# Nanobody mutations against a Streptomyces YbjN domain-containing protein

A lone tryptophan marked the site, on a helix lined with acidic side chains and flanked by a strand and loops. The target was a YbjN domain-containing protein from an unclassified Streptomyces, and the binder was a nanobody (VHH). Every structure and binding outcome here was computed, and none was measured.

Target sequence: MATFSDTWRQLLHDYAREKDYRYQVSGDTRLLQFSVDNPGRDSVTLLVADIGEMVHFSMTDSGFIPKDKVPLAVAAVNQYNQEHLLPKAYVYENDSGQSDLHGGWTLPGVLEVTPAQFSEIMDWALSVCLELFDWLHEHYGL

Starting nanobody: DVQLQASGGGSVQAGGSLRLSCVASQNVDKFVAMGWYRQVPGSQRERVALIMPVSTKYAGSVEGRFTISRDNAKNSIYLQMNNLKPEDSAVYYCRAMGSDGYWGQGTQVTVSS

Computed backbone of the complex, before any changes:
């Protein structure tokens, strides 16, 4: 039986086709992009990558945090994590020193995941990530 | 290339109820989110309610009075509006969000005092 490390790209591609979501291949990573109506955002991107024995999913919005707001964003995501189990809320700084907001989750690559289970996980995870971004905007203007 | 048809608006006395419907030309469970928005002339559209695959969210001004729901078999979402107030008077629009975003045409709600 194939494991999730072997099947996640096909599962994600099939999920995107079924939902008619925009799907993009970027090297070893995969991206889904959505048009959303979050204030200050017009899209969110889901990035998926295999990191050894784990498959990591991370949703981010279309912009970077202004540098003077980065400490506020760090405090905000910490508050969210104290109040919610999912997603993992975090600020990520890229190699250029720009920071953005993320909602993430990770699944072990050794799992055996069916298409039906994958679809349910994705629907739930997309909902909780969108709730995170809405919460950050509503409570912190982020 | 999704079409959304909103309906169910009308005139009602304060304290009354209305139910808005939005029918999509494709399966509504394929969108990452759908919602109801409203607009008073001269103002920006305001999000009233949002439905996601496993959750809903409401504007504070309507929480407890309005309920968004989805019926996948009918490719529809609904907005049940109870205990209506004159400030709820607006044109109401449905919206679908996926890889692209789509708006329906508006339906007028008028609440008289």
């Amino acid at each position: 039986m194939a494991t999730f490390s072997d099947t996640w790209r096909q599962l994600l591609h099939d999920y995107a086709r079924e939902k008619d979501y925009r799907y993009q291949v970027s090297g070893d990573t995969r991206l889904l992009q959505f048009s959303v109506d979050n204030p200050g955002r017009d899209s969110v991107t889901l990035l998926v990558a295999d990191i050894g024995e784990m498959v990591h999913f991370s949703m981010t919005d279309s912009g970077f945090i202004p540098k003077d707001k980065v400490p506020l964003a760090v405090a905000a995501v910490n508050q969210y994590n104290q109040e919610h189990l999912l997603p993992k809320a975090y600020v990520y700084e890229n190699d250029s020193g720009q920071s953005d907001l993320h909602g993430g989750w990770t699944l072990p690559g050794v799992l055996e995941v069916t298409p039906a289970q994958f679809s349910e996980i994705m629907d739930w995870a997309l909902s909780v990530c969108l709730e995170l971004f809405d919460w950050l905007h509503e409570h912190y203007g982020l | 290339d999704v079409q959304l048809q909103a309906s169910g608006g009308g005139s009602v006395q304060a304290g009354g109820s209305l139910r808005l419907s939005c029918v999509a030309s494709q399966n509504v469970d394929k969108f990452v989110a759908m919602g109801w928005y409203r607009q008073v002339p001269g103002s920006q559209r305001e999000r009233v309610a949002l439905i996601m695959p496993v959750s809903t969210k409401y504007a504070g001004s309507v929480e407890g009075r309005f309920t968004i729901s989805r019926d996948n078999a009918k490719n529809s979402i609904y907005l049940q509006m109870n205990n209506l107030k004159p400030e709820d008077s607006a044109v109401y629009y449905c919206r679908a969000m996926g890889s692209d975003g789509y708006w329906g045409q508006g339906t007028q709600v008028t609440v008289s005092s």

Numbering runs sequentially along each chain, without an antibody scheme. Each variant was made from, and compared with, the parent sequence, meaning the best design at that point. All mutations were in the binder.

## 1. Val32→Ile/Val54→Gly

Due to Val32→Ile/Val54→Gly, the predicted interaction was undermined. Val32 in CDR1 had rested against target Phe34 and Leu126, while Val54 in CDR2 lay on target Trp124. The variant could not be placed reliably, and neither mutation could be blamed alone.

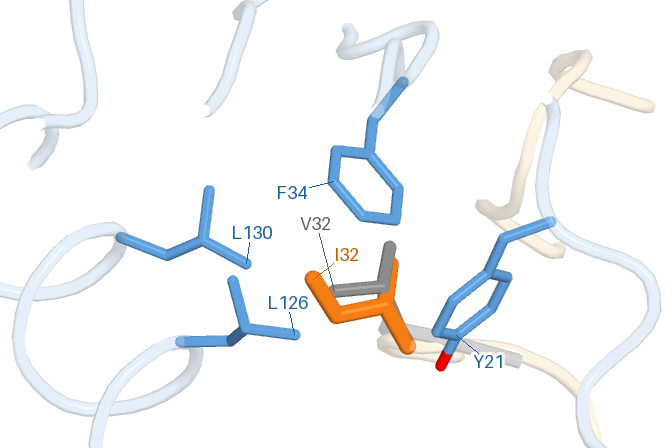
Val32→Ile near target Phe34 and Leu126, with the old side chain gray, the new one orange and target residues blue. In every panel, a dashed line is a polar contact in that particular model; the description keeps to bonds found in a majority of the models.

## 2. Lys57→His

Introducing Lys57→His lowered the binder's predicted affinity. This CDR2 lysine had formed salt bridges with Asp134 and Glu138 on the target helix. No dependable complex emerged to show whether losing lysine or gaining histidine was responsible.

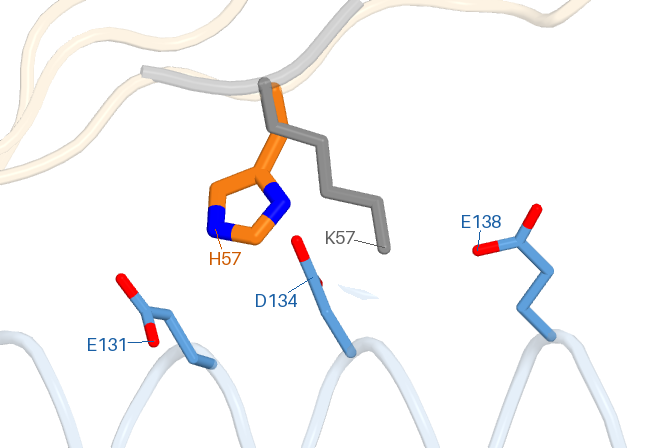
Lys57→His beside target Glu131, Asp134 and Glu138.

## 3. Met97→His/Ser99→Val

The binder received Met97→His/Ser99→Val, and the outcome for predicted binding was a steep decline. In CDR3, Met97 had leaned on target Val36 and Asp37, and Ser99 had hydrogen-bonded to the target backbone at Asp20 and Arg22. Valine's side chain cannot make such bonds, though the histidine may also have contributed.

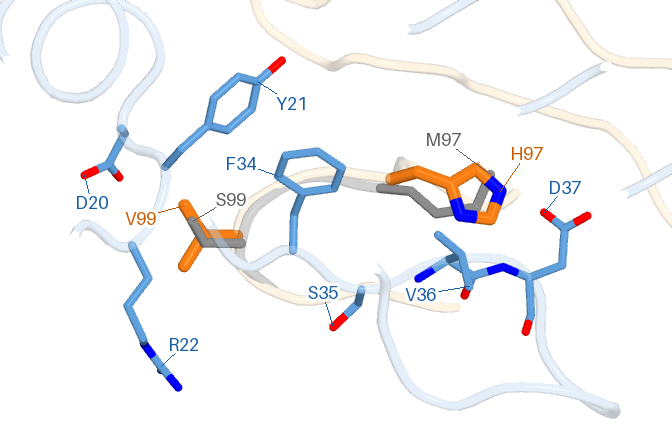
Met97→His/Ser99→Val with target Asp20, Arg22, Val36 and Asp37.

## 4. Ser55→Lys

With Ser55→Lys, the modelled interaction was essentially undisturbed. In CDR2, a hydrogen bond to target Glu131 became a salt bridge, and the lysine lay along target Ser127 and Val128. Binder Met52 lost contact with that glutamate, possibly offsetting the gain, and the parent sequence stayed.

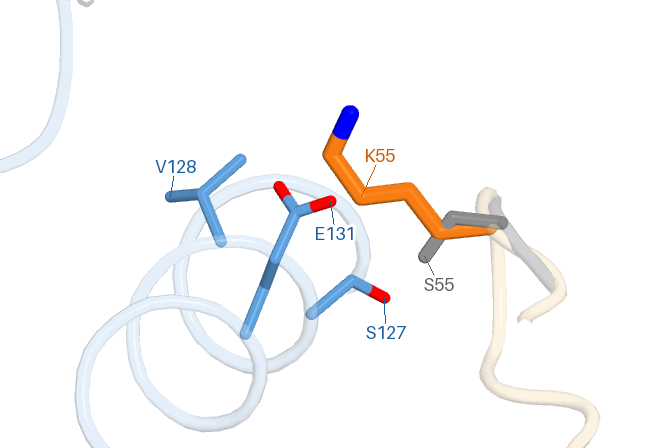
Ser55→Lys beside target Ser127, Val128 and Glu131.

## 5. Phe31→Tyr/Gly98→Ala

Introducing Phe31→Tyr/Gly98→Ala sharply lowered the expected affinity. Phe31 in CDR1 had only grazed target Tyr21, whereas Gly98 in CDR3 had bonded backbone to backbone with target Ser35. An added methyl might disturb that pairing, but the variant's placement was uncertain and the mutations were not separated.

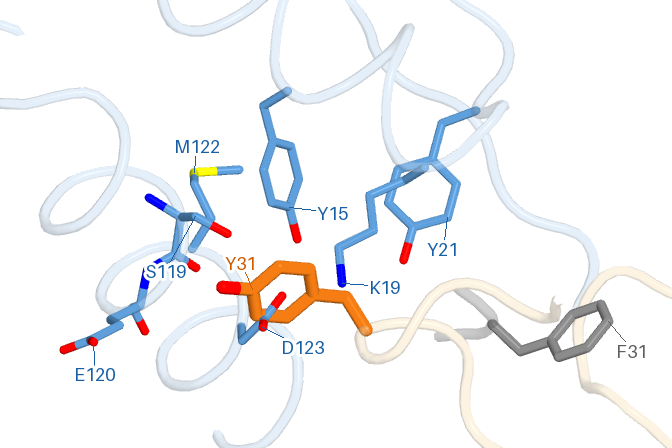
Phe31→Tyr laid onto the parent's pose, near target Tyr15, Lys19 and Tyr21.

## 6. Pro53→Lys

CDR2 received Pro53→Lys, and predicted binding showed no real change. Lysine kept proline's contact with target Asp123, adding a salt bridge to it and a backbone hydrogen bond to target Ser127. These gains may have been cancelled by the like charge of nearby target Lys19 and the loss of binder Ser99's bond to target Asp20. The mutation was not kept.

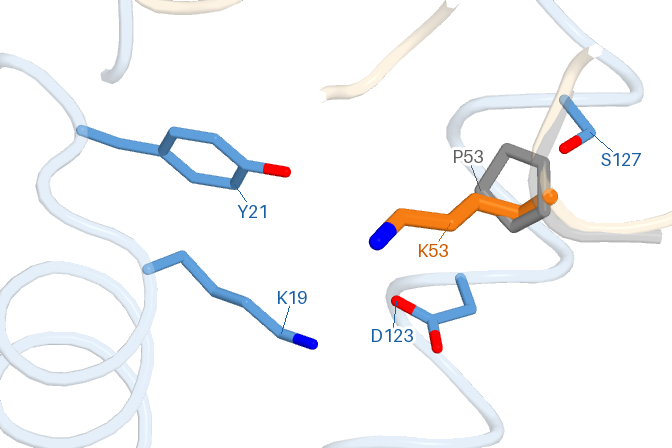
Pro53→Lys among target Lys19, Asp123 and Ser127.

## 7. Ser99→Ile

Due to Ser99→Ile, the computed interaction was weakened, and no clear binding geometry was found. Isoleucine replaced the hydroxyl that had bonded to the target backbone at Asp20 and Arg22 with branched hydrocarbon, suggesting that this loop preferred a polar partner.

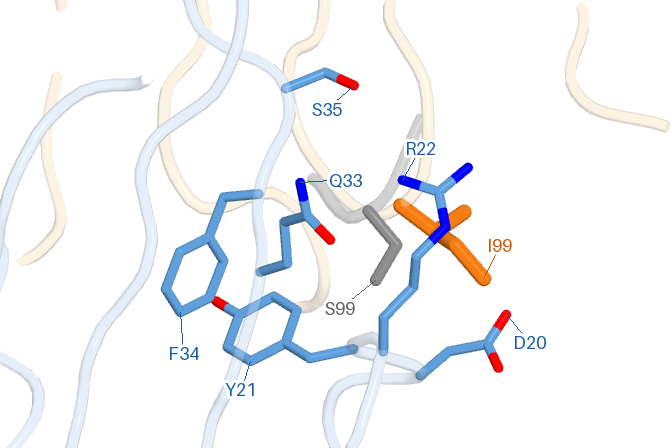
Ser99→Ile near target Asp20, Tyr21 and Arg22.

## 8. Asp29→Pro

Introducing Asp29→Pro into CDR1 greatly lowered the predicted affinity. The aspartate's backbone had hydrogen-bonded to target Lys19. Proline restricts the backbone and lacks an amide hydrogen, so it may have distorted the loop, although no trustworthy structure confirmed this.

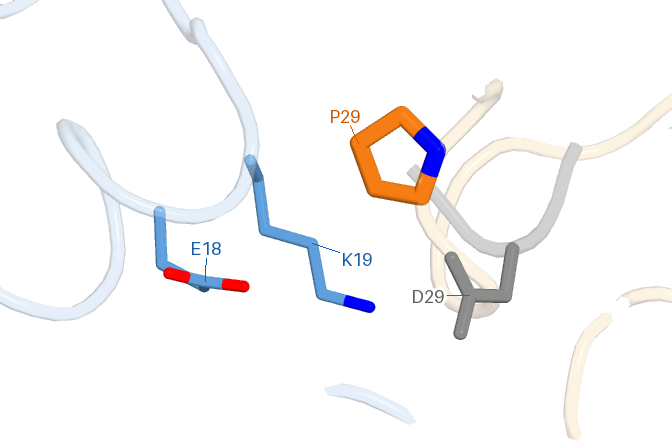
Asp29→Pro laid onto the parent's pose, beside target Glu18 and Lys19.

## 9. Ser99→Asn

CDR3 received Ser99→Asn, and the outcome for predicted binding was a large improvement. Like serine, asparagine bonded to the target backbone at Asp20 and Arg22 and rested against target Tyr21. Elsewhere, binder Val54 gained contact with target Asp123, while binder Lys30 lost its bond to target Glu18 and binder Arg95 its packing on target Asp37.

The longer amide may have fitted the loop better, but such similar contacts did not explain the size of the gain. This variant became the parent sequence.

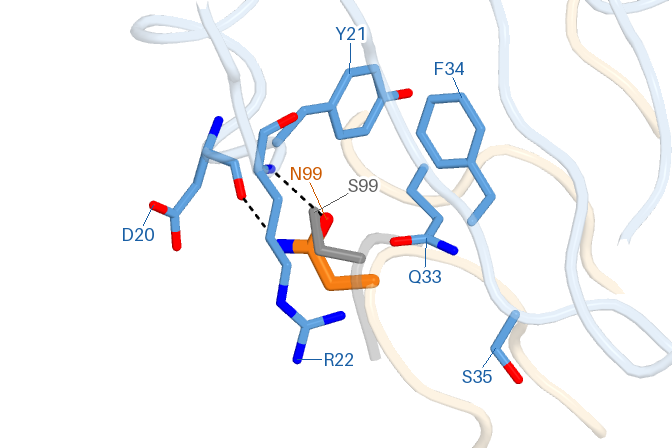
Ser99→Asn near target Asp20, Tyr21 and Arg22.

## 10. Lys30→Trp/Val54→Trp

Due to Lys30→Trp/Val54→Trp, the predicted interaction was severely undermined. Lys30 in CDR1 had lain against target Lys19, and binder Val54 against target Asp123 and Trp124. Both also made backbone hydrogen bonds to the target, so either position may have been too close to it for an indole ring.

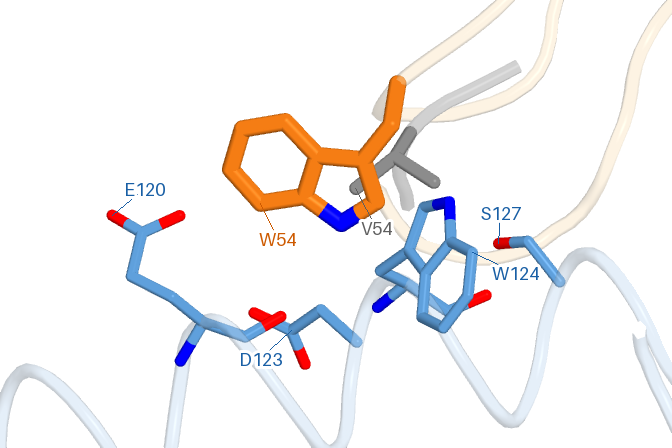
Val54→Trp beside target Asp123, Trp124 and Ser127.

## 11. Arg95→Leu

Introducing Arg95→Leu into CDR3 greatly lowered the modelled affinity. The salt bridge to target Asp37 disappeared, leucine found no lasting contact, and the nanobody sat differently on the target. The charge pair probably helped to fix its orientation.

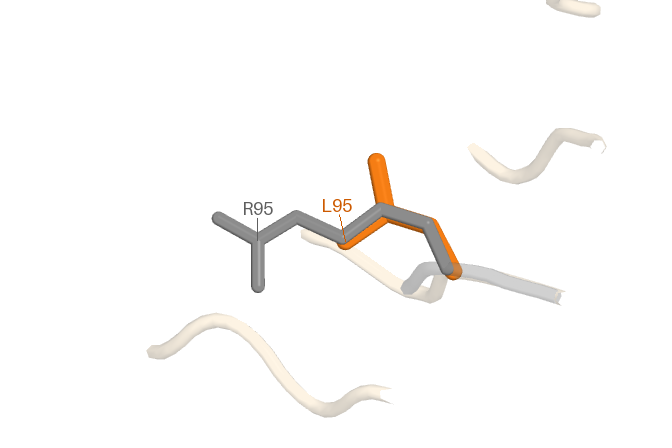
Arg95→Leu with the old binder laid onto the new pose and no target residue close enough to draw.

## 12. Phe31→Tyr/Arg95→Asn

The binder received Phe31→Tyr/Arg95→Asn, and predicted binding declined steeply. Short, neutral asparagine could not reproduce the salt bridge to target Asp37. That fitted the preceding result, but the tyrosine, at a position that had brushed target Tyr21, could not be excluded as a cause.

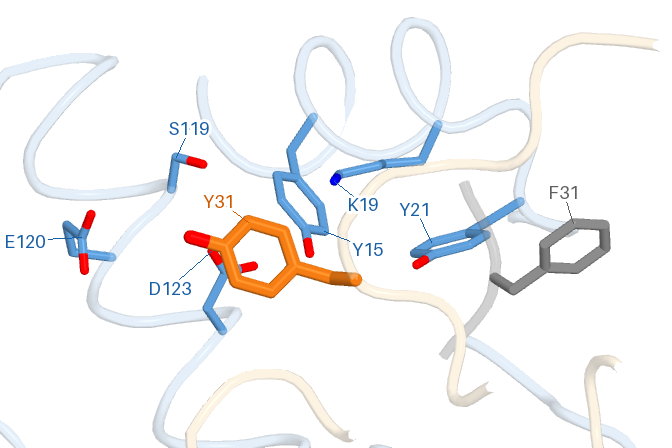
Phe31→Tyr laid onto the parent's pose, near target Lys19, Tyr21 and Asp123.

## 13. Ser55→Lys/Gly101→Ala

Due to Ser55→Lys/Gly101→Ala, the predicted interaction was reinforced. Binder Lys55 again formed a salt bridge with target Glu131, which again lost contact with binder Met52. Ala101 in CDR3, like glycine, only skimmed target Ser35, but binder Asn99 gained a backbone hydrogen bond to that serine.

The lysine alone had been neutral in an earlier parent, so the gain could have reflected alanine, the pair, or the presence of binder Asn99. Both mutations were carried forward.

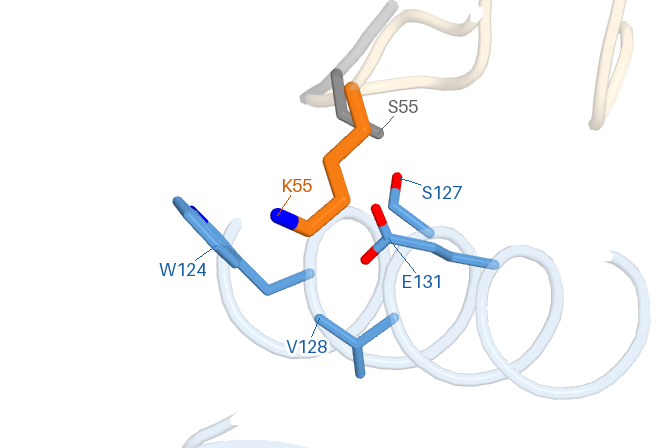
Ser55→Lys with target Trp124, Ser127, Val128 and Glu131.

## 14. Val32→Phe

Introducing Val32→Phe sharply lowered the computed affinity. The ring kept valine's contacts with target Phe34, Leu126 and Leu130 and also reached target Val44. However, binder Lys30 lost its backbone bond to target Tyr21, and binder Lys57 and Met97 lost packing against target Asp134 and Asp37, respectively. The extra bulk plausibly pried the surrounding interface apart.

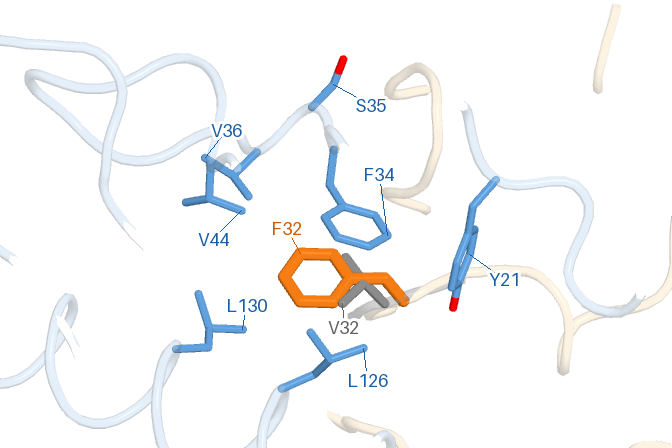
Val32→Phe among target Phe34, Val44, Leu126 and Leu130.

## 15. Asp100→Ser

CDR3 received Asp100→Ser, and the outcome for predicted binding was a decline. A salt bridge with target Arg22 gave way to a glancing contact with target Ser35, suggesting that the negative charge had been useful.

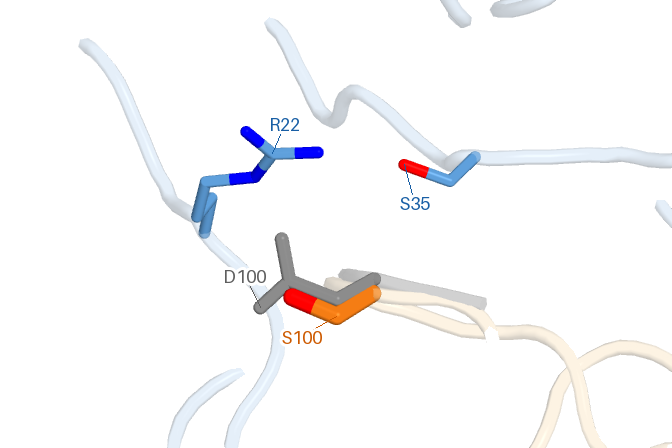
Asp100→Ser with target Arg22 and Ser35.

## 16. Gly98→Ser/Asp100→Gln

Due to Gly98→Ser/Asp100→Gln, the modelled interaction was badly undermined. Glutamine removed the charge facing target Arg22, and serine added a side chain where the backbone had paired with target Ser35. Either could have mattered, and the resulting complex was too uncertain to interpret.

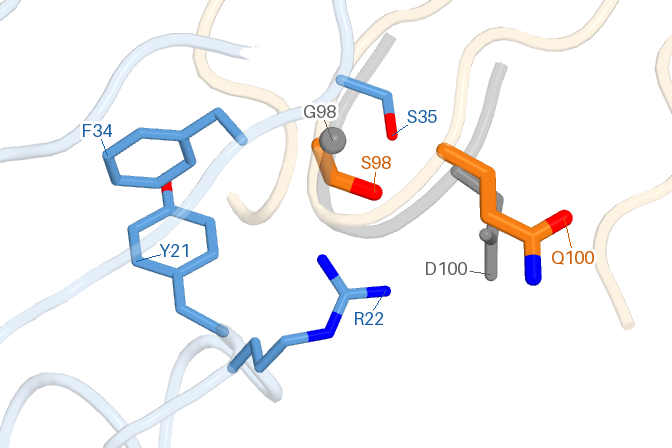
Gly98→Ser/Asp100→Gln near target Tyr21, Arg22, Phe34 and Ser35.

## 17. Lys57→Val

Introducing Lys57→Val raised the binder's predicted affinity. Valine gave up the salt bridges to target Asp134 and Glu138 and settled against target Glu131. Binder framework Arg47 gained contact with target Glu138, and binder Ala101 with target Ser35.

Those bridges were evidently dispensable in this parent, so histidine's earlier decline may have reflected its shape or different neighbors. This variant became the parent sequence.

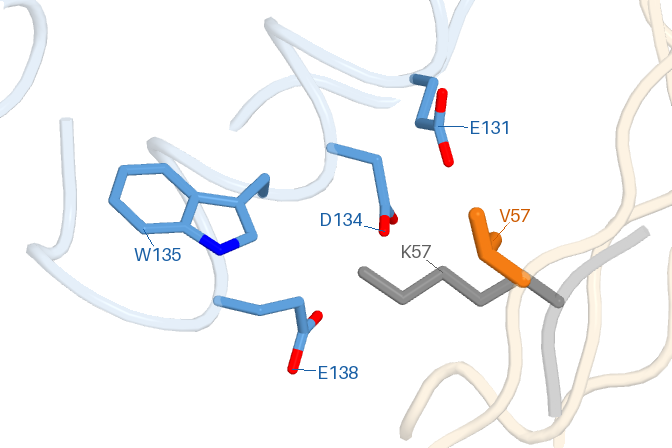
Lys57→Val beside target Glu131, Asp134 and Glu138.

## 18. Leu50→Arg/Gly98→Asn

The binder received Leu50→Arg/Gly98→Asn, and predicted binding declined. Leu50 in CDR2 had touched target Asp134, whereas arginine formed salt bridges with it and with target Asp37. Binder Asn98 kept the backbone pairing with target Ser35 and reached target Tyr21.

Meanwhile, binder Val32, Arg47 and Ala101 lost packing against target Leu130, Glu138 and Ser35, respectively. These losses may have outweighed the added contacts, and neither mutation was kept.

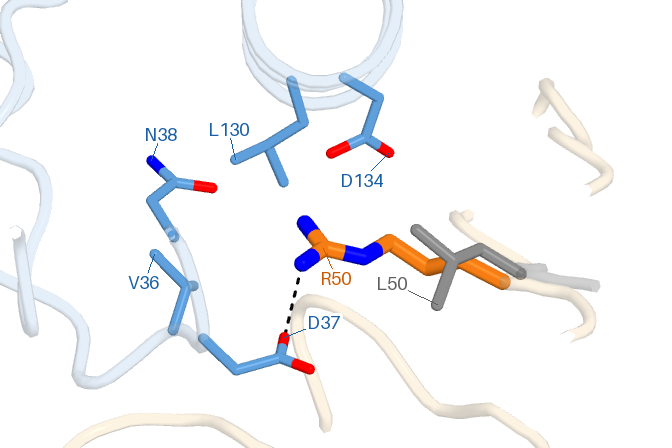
Leu50→Arg near target Asp37, Leu130 and Asp134.

## The final design

Variant 17 was the best overall, carrying Ser55→Lys/Lys57→Val/Ser99→Asn/Gly101→Ala. Its interface was modelled with confidence, and its predicted binding was far better than the starting nanobody's.

Final sequence: DVQLQASGGGSVQAGGSLRLSCVASQNVDKFVAMGWYRQVPGSQRERVALIMPVKTVYAGSVEGRFTISRDNAKNSIYLQMNNLKPEDSAVYYCRAMGNDAYWGQGTQVTVSS

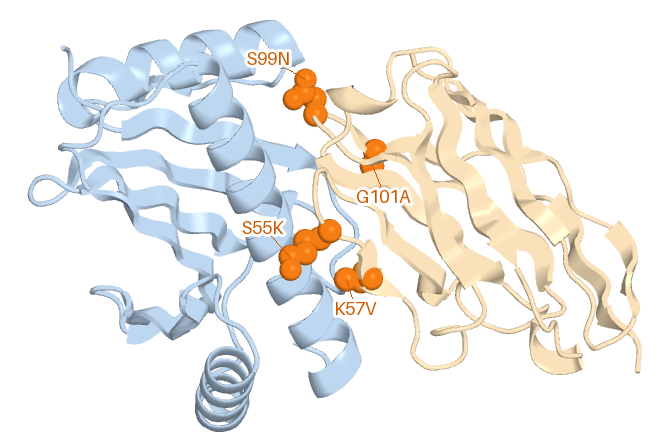
The final complex, with the target pale blue, the binder pale orange and side chains that differ from the start as orange spheres.

## What this target wanted from a binder

Along the target's loops and strand, the predictions favored a largely polar CDR3: Asn99 to bond with the target backbone, Arg95 to pair with target Asp37, and Asp100 to pair with target Arg22. Small binder residues, Gly98 and Ala101, lay against target Ser35.

Along the helix, they favored compact hydrophobic side chains, with binder Val32 on target Leu126, Leu130 and neighboring Phe34, binder Val54 on target Trp124, and binder Val57 on target Glu131. Binder Lys55 paired with that glutamate, though it brought no gain alone.

The predictions disfavored a bulky ring at binder position 32, proline at 29, histidine at 57, branched hydrocarbon at 99, and loss of charge at 95 or 100. Replacing binder Phe31, Val54 or Gly98 also fared poorly, but was only tried alongside other mutations. Extra salt bridges did not reliably improve predicted binding when existing contacts were lost in exchange.